Side-chain changes in a nanobody directed at a JAB domain-containing protein

The target, a JAB domain-containing protein: MKLIDTPIKLNFLKLITRLSLLNNCEICGLGVKNSLFFLKNIAPDKKTGFLVDPIDYFGIFNKSKIDFCFHSHPEGSCNPSSMDIEMSQNALIDFLIFSVRDKKFSLYNPVREETIYFSI

The starting nanobody: QVQLQESGGGLVQAGGSLRLSCAAAGRPITELFIGWFRQAPGKEREFVGTMGDDDDETYYADSVKGRFIISRDNAKNTVYLQMNSLKPEDTAVYYCAAIENNDDLENVEDYWGQGTQVTVSS

The two are predicted to dock like this:
């Protein structure tokens, strides 16, 4: 098990955890420096899919460097799906995934093509 | 046991303001993580905003950021949602919800209010 070496603040991880536990739908958004942006998941089936409105994404992307994308899996593990990996690699943005079922995180790094797993 | 009750909803014209209250009983709100959620007819419930561990630490859905303000009054054991510059798309039932404000996530029990209706006419 690797030690966690991530710029993601503990209070962000706590917040994502608490909101994911309260919400029956996936939460998702973007991390930018010292801010979280909570965005709508516009996927056709929000229980199985994750899709951010491109207008919301480009509004943030054009103004700031995005440090990570986050979303929760209400019923599955925190393993990145093939779609998560593809989106992360295309954007060159780390993906933080929280499993509500397992209460665990993963962080996929698209440059190293590595996933680390951790709990808080 | 925690009980949550929302109040302050109603009918308001676009551009107007409302303040919702979430009164908690059974436990001090300082021991709770409380968030605001809303559900429009035919839509899934969505996150509106929450307060972190400090009163200065607030987080909002992007759609309401800059218009809605969360605050609390510990003496009244109440959390507030000040909603300004209201739009018709803000029409929904608004809920407050809570879990214990600790790190023991294995025995999490959530508490929900019954909701209060907000209707914004154009």
């Amino acid at each position: 098990m690797k030690l966690i070496d991530t710029p993601i603040k503990l209070n962000f991880l706590k917040l994502i955890t608490r909101l994911s536990l309260l919400n029956n739908c996936e939460i998702c958004g973007l991390g930018v420096k010292n801010s979280l942006f909570f965005l709508k998941n516009i996927a056709p089936d929000k229980k199985t899919g994750f899709l951010v409105d491109p207008i919301d994404y480009f509004g943030i992307f054009n103004k700031s460097k995005i440090d990570f994308c986050f979303h929760s899996h209400p019923e599955g593990s925190c393993n990145p799906s093939s779609m998560d990996i593809e989106m992360s690699q295309n954007a060159l943005i780390d993906f933080l995934i929280f499993s509500v079922r397992d209460k665990k995180f993963s962080l996929y790094n698209p440059v190293r093509e590595e996933t680390i797993y951790f709990s808080i | 046991q925690v009980q949550l009750q929302e109040s302050g909803g109603g009918l308001v014209q676009a551009g107007g303001s409302l303040r919702l209250s979430c009164a908690a009983a059974g436990r001090p709100i300082t021991e709770l993580f409380i968030g605001w959620f809303r559900q429009a007819p035919g839509k899934e419930r969505e996150f509106v905003g929450t307060m972190g561990d400090d009163d200065d630490e607030t987080y909002y859905a992007d759609s309401v950021k800059g218009r809605f303000i969360i605050s609390r009054d510990n003496a009244k054991n109440t959390v507030y949602l000040q909603m300004n510059s209201l739009k018709p798309e803000d029409t929904a039932v608004y809920y407050c919800a809570a879990i214990e404000n600790n790190d023991d996530l294995e025995n999490v029990e959530d508490y929900w209010g019954q909701g209060t209706q907000v209707t914004v006419s154009s």

The site centres on a target helix bearing Leu15, Arg18, Leu19, Leu21 and Leu22, beside a strand bearing Leu36 and Phe38. Initially, nanobody Phe33 (CDR1) and Ile99 (CDR3) rest against the helix, while Tyr59 (CDR2) and Phe47 (framework) bridge helix and strand. Numbering is sequential along each chain and follows no antibody scheme.

All structures and binding effects described here are computed, not measured. Each round introduces mutations into the template, the best nanobody so far.

1. Arginine in place of Ala97, with proline in place of Ile99, comes out far behind in the prediction. Ile99 lies against target Arg18 and Leu22, and Ala97 grazes that leucine. The variant cannot be placed reliably, so its contacts are unknown.

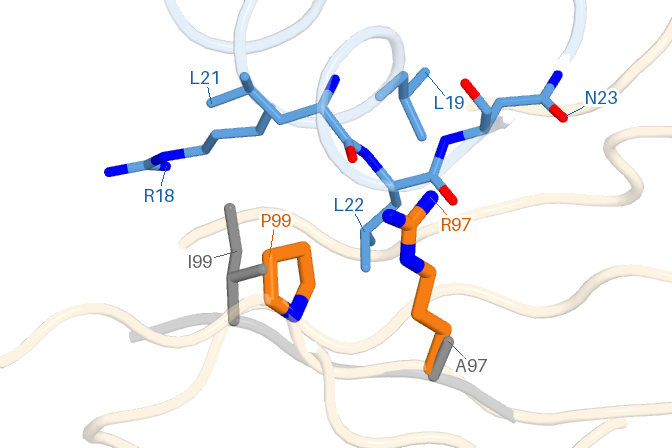
Arg97 and Pro99 overlaid on the template's pose near target Arg18 and Leu22, with old side chains gray, new ones orange and target residues blue. The close-ups each come from a single predicted structure, whose polar contacts are dashed; the text counts only contacts that most of the models share.

2. Threonine in place of Asn102 and isoleucine in place of Leu105 are together expected to help. Position 102 gives up a marginal contact with target Arg18, while position 105 keeps target Leu21 and exchanges Thr17 for Lys103. Isoleucine's branching may fit better, though neither mutation is tested alone. Both enter the template.

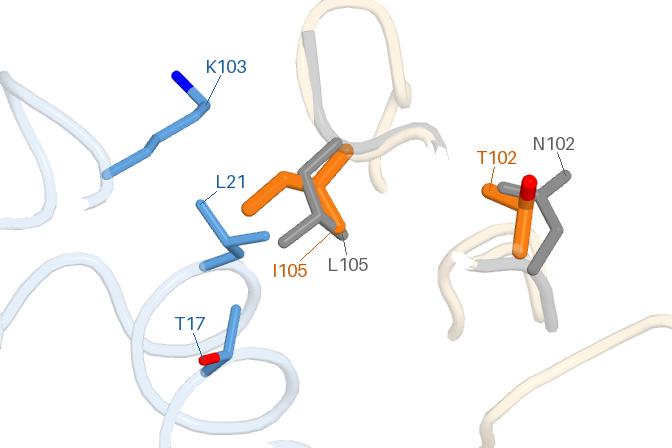
Thr102 and Ile105, with target Thr17, Leu21 and Lys103.

3. Tyrosine in place of Ala97, with valine in place of Ile105, is expected to hurt greatly. Ala97 now meets target Leu22, and Ile105 meets target Leu21 and Lys103. No dependable binding mode emerges, perhaps because a ring overfills the alanine's space.

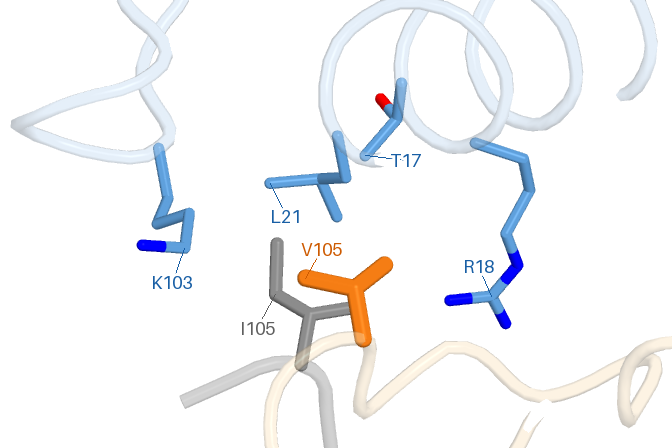
Valine in place of Ile105, near target Leu21 and Lys103.

4. With arginine in place of Tyr59 and tryptophan in place of Ile99, the design falls far behind in the prediction. Tyr59 hydrogen-bonds to target Asn11 and touches Leu15, while Ile99 sits against the helix. Added charge or bulk could disturb these contacts, but the variant's position is uncertain.

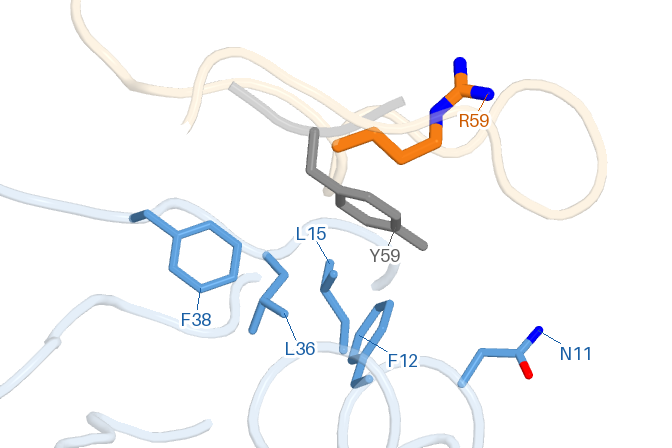
Arginine in place of Tyr59, near target Asn11, Leu15 and Phe38.

5. Leucine in place of Tyr59 and serine in place of Asp103 come out far behind in the prediction. Leucine cannot reproduce tyrosine's hydrogen bond to target Asn11, and serine removes a negative charge near target Lys14. No trustworthy complex is obtained.

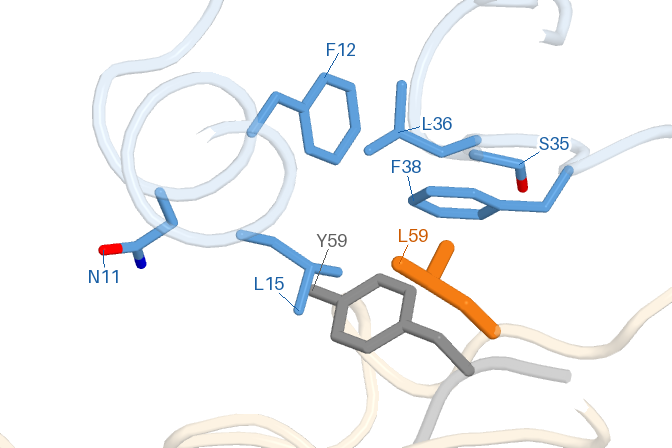
Leucine in place of Tyr59, near target Asn11, Leu15 and Leu36.

6. Tyrosine in place of Phe33, with lysine in place of Asp103, is expected to hurt severely. Phe33 nestles among target Leu15, Arg18, Leu19 and Leu22, where a hydroxyl may be costly to bury, and target Lys14 could repel the new lysine. Without a reliable placement, both explanations remain conjecture.

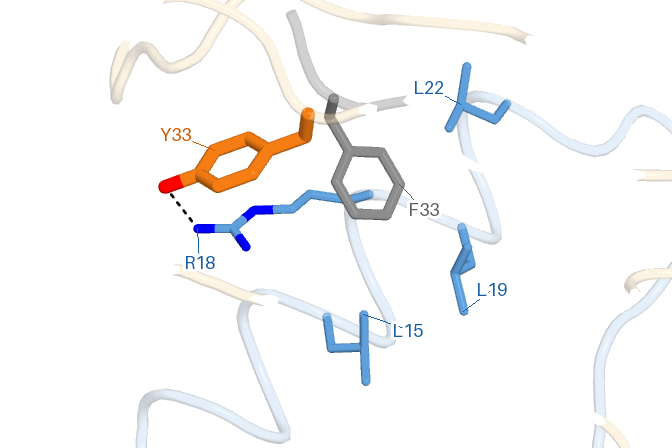
Tyrosine in place of Phe33, among target Leu15, Arg18, Leu19 and Leu22.

7. Proline in place of Gly35 and lysine in place of Asp110 come out ahead in the prediction. Both old residues only brush target Leu22. Pro35 now presses against target Leu19 and Leu22, while Lys110 lies along target Leu22 and hydrogen-bonds to the backbone of Leu21. Better coverage of the helix plausibly outweighs nanobody Thr50 losing target Leu19. Both mutations are carried forward.

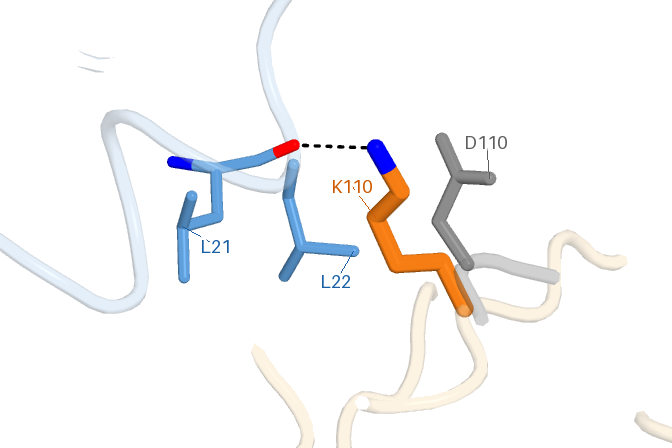
Lysine in place of Asp110, beside target Leu21 and Leu22.

8. Lysine in place of Pro35, with valine in place of Ile99, is expected to hurt greatly. The lysine would bring charge against target Leu19 and Leu22, and valine shortens a side chain that spans target Arg18, Leu21 and Leu22. The variant finds no convincing position.

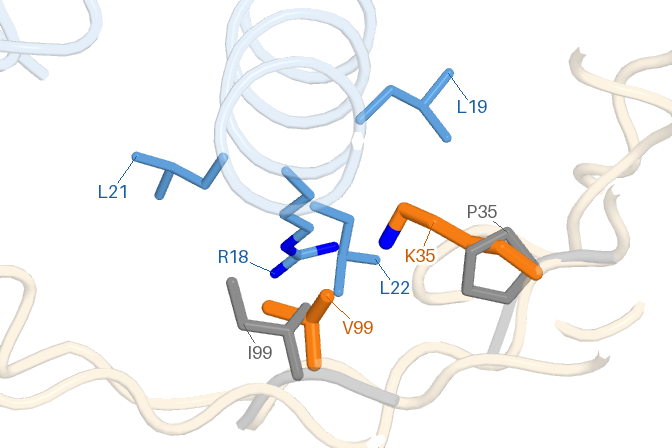
Lys35 and Val99 overlaid on the template's pose, with target Arg18, Leu19, Leu21 and Leu22.

9. Leucine in place of Phe33 and lysine in place of Asn101 are expected to help. Leu33 keeps the ring's contacts with target Leu15, Arg18 and Leu19, while position 101 trades a hydrogen bond to target Arg18 for packing against it. Elsewhere, nanobody Tyr59 gains target Phe38, but Asp53 loses a salt bridge to target Lys14 and Asp62 approaches the like-charged target Asp56. These mixed changes do not clearly explain the gain. Both mutations join the template.

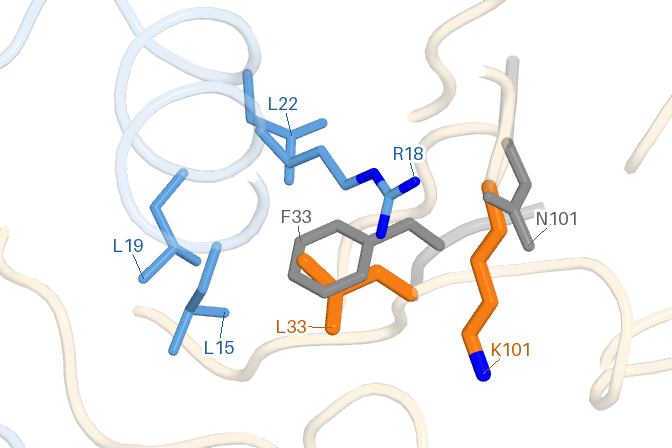
Leu33 and Lys101, with target Leu15, Arg18, Leu19 and Leu22.

10. Threonine in place of Ile99, with arginine in place of Glu106, comes out behind in the prediction. Thr99 retains target Arg18 and Leu22 but loses Leu21, and either residue at 106 touches target Lys103. Nanobody Lys101 and Ile105 also lose contacts, suggesting looser CDR3 packing.

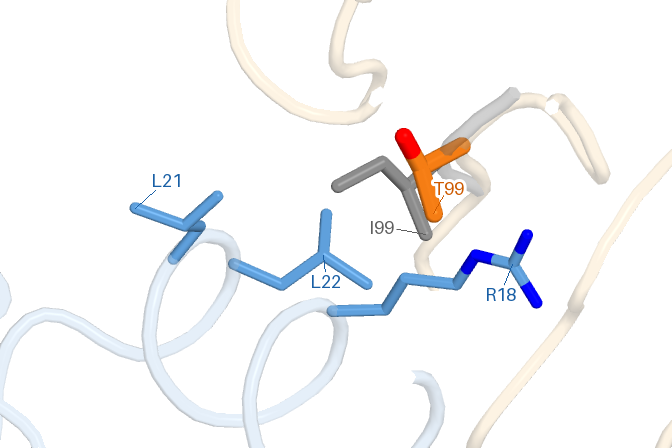
Threonine in place of Ile99, near target Arg18, Leu21 and Leu22.

11. Leucine in place of Glu57 and glycine in place of Ala98 come out about level in the prediction, and the template stands. Position 57 loses its hydrogen bond to target Asn11, which therefore seems dispensable. Position 98 hardly reaches target Leu22 in either form.

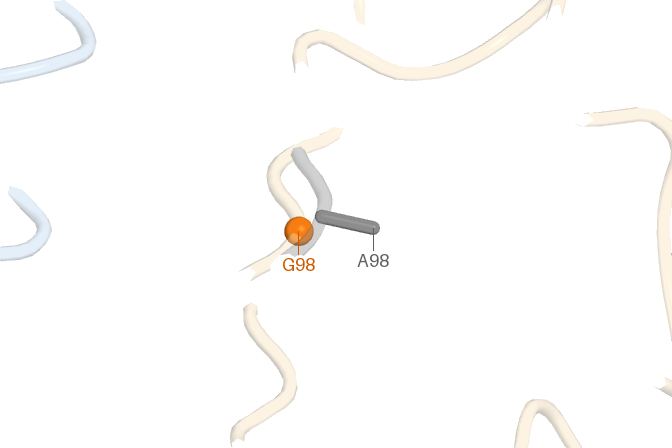
Glycine in place of Ala98, with no target residue near enough to draw.

12. Glutamine in place of Tyr59, with glycine in place of Ile99, is expected to hurt severely. Tyr59 covers target Phe12, Leu15, Leu36 and Phe38, of which glutamine keeps only Leu15. Glycine reduces the isoleucine's helix contacts to a faint touch on target Leu22. Lost hydrophobic packing is the likely cause.

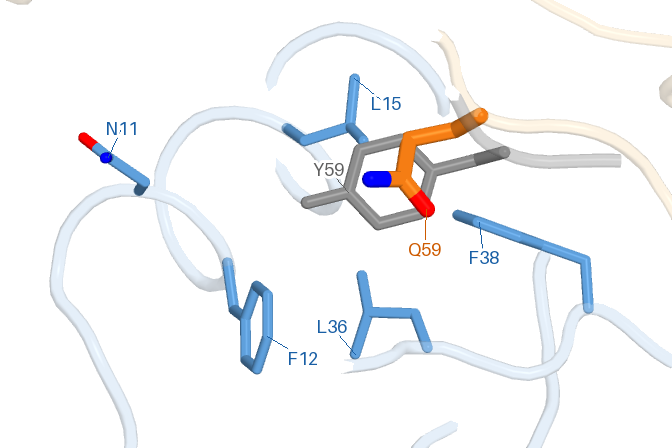
Glutamine in place of Tyr59, near target Phe12, Leu15, Leu36 and Phe38.

13. With tryptophan in place of Pro35 and glutamate in place of Lys101, the nanobody ends far behind in the prediction. Pro35 fits against target Leu19 and Leu22, and Lys101 against target Arg18. Tryptophan may be too large, although no credible complex is available to show this.

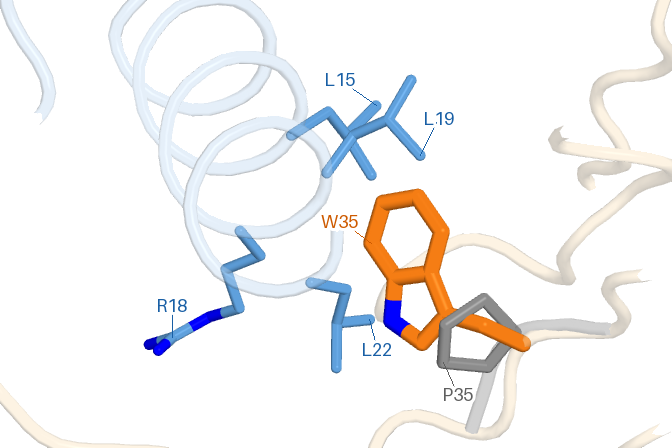
Tryptophan in place of Pro35, near target Leu19 and Leu22.

14. Phenylalanine in place of Tyr59 and glutamine in place of Ile99 are expected to hurt. Phe59 keeps target Phe12, Leu15 and Leu36 but loses Phe38. Gln99 gains a hydrogen bond to the backbone of target Arg18 but loses Leu21. The new bond apparently does not repay the lost packing.

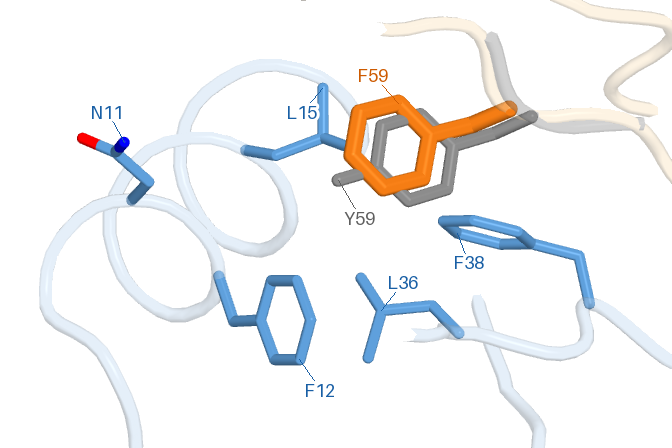
Phenylalanine in place of Tyr59, near target Phe12, Leu15, Leu36 and Phe38.

15. Isoleucine in place of Pro35, with proline in place of Tyr59, comes out far behind in the prediction. Isoleucine may crowd target Leu19 and Leu22, while proline removes the aromatic bridge between helix and strand and could distort the nanobody backbone. How the variant would sit is unresolved.

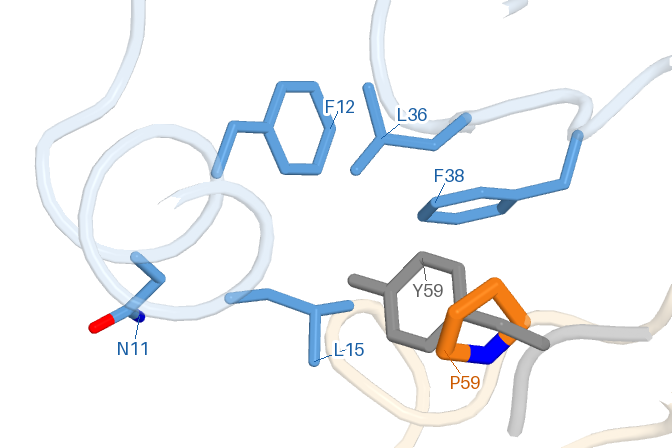
Proline in place of Tyr59, near target Phe12, Leu15, Leu36 and Phe38.

16. Glycine in place of Ala97 and arginine in place of Lys110 are expected to make little difference. Gly97 has less contact with target Leu22, while Arg110 reproduces lysine's packing there and its hydrogen bond to the backbone of target Leu21. The template is unchanged.

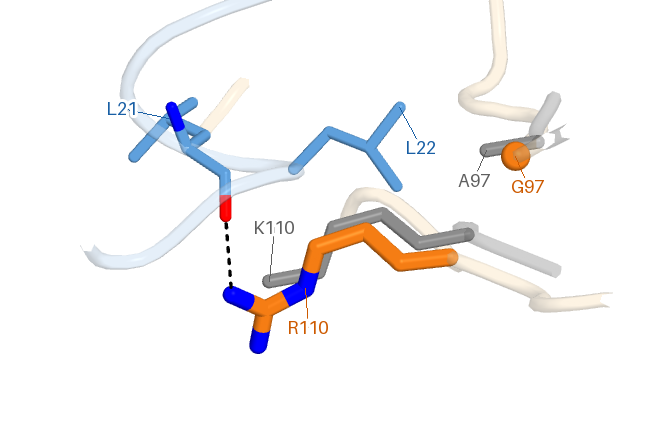
Gly97 and Arg110, with target Leu21 and Leu22.

17. Lysine in place of Asp53, with leucine in place of Tyr59, is expected to hurt greatly. Asp53 skims target Asn11 and Arg18, whereas lysine finds no lasting partner. Leu59 keeps target Leu15 and Phe38 but loses Phe12 and Leu36. Reduced coverage may contribute, as may positive charge near target Arg18.

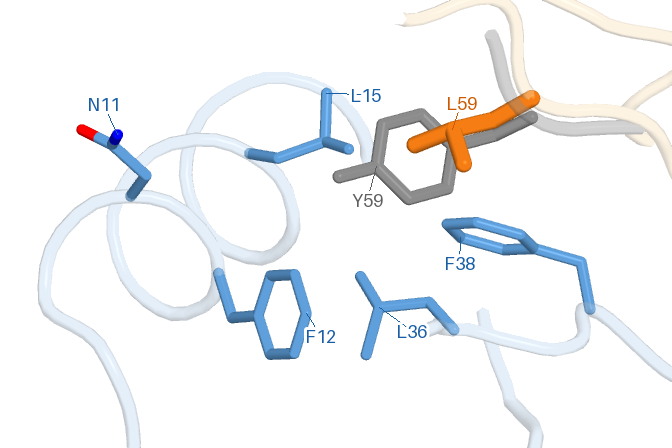
Leucine in place of Tyr59, near target Phe12, Leu15, Leu36 and Phe38.

The best design is the template from round 9, carrying Leu33, Pro35, Lys101, Thr102, Ile105 and Lys110. It comes out far ahead of the starting nanobody in the prediction, with a confidently modelled interface.

Its sequence: QVQLQESGGGLVQAGGSLRLSCAAAGRPITELLIPWFRQAPGKEREFVGTMGDDDDETYYADSVKGRFIISRDNAKNTVYLQMNSLKPEDTAVYYCAAIEKTDDIENVEKYWGQGTQVTVSS

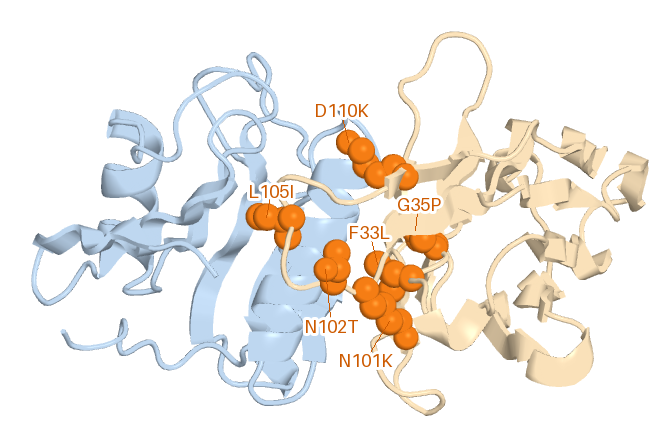
The final complex, with the target pale blue, the nanobody pale orange and the side chains that differ from the start as orange spheres.

The predictions favor closely fitted hydrophobic coverage of the target helix and neighbouring strand, although paired mutations make each single-position preference an inference. Nanobody Ile99, over target Arg18, Leu21 and Leu22, and Tyr59, across target Phe12, Leu15, Leu36 and Phe38, appear central: every variant that alters either falls behind, even with a conservative replacement.

Around them, the favored nanobody has leucine at 33, compact proline at 35, a small residue at 97, isoleucine at 105, and lysine or arginine at 110 to reach the backbone of target Leu21. Its framework adds contacts that no round tests: Phe37 and Trp112 on target Leu22, Phe47 on target Leu19 and Phe38, a salt bridge from Glu46 to target Lys40, and a backbone hydrogen bond from Asp62 to target Phe38. The predictions disfavor bulky or charged side chains at 35 and 97, possibly a hydroxyl at 33, and the exchange of central hydrophobic packing for polar contacts.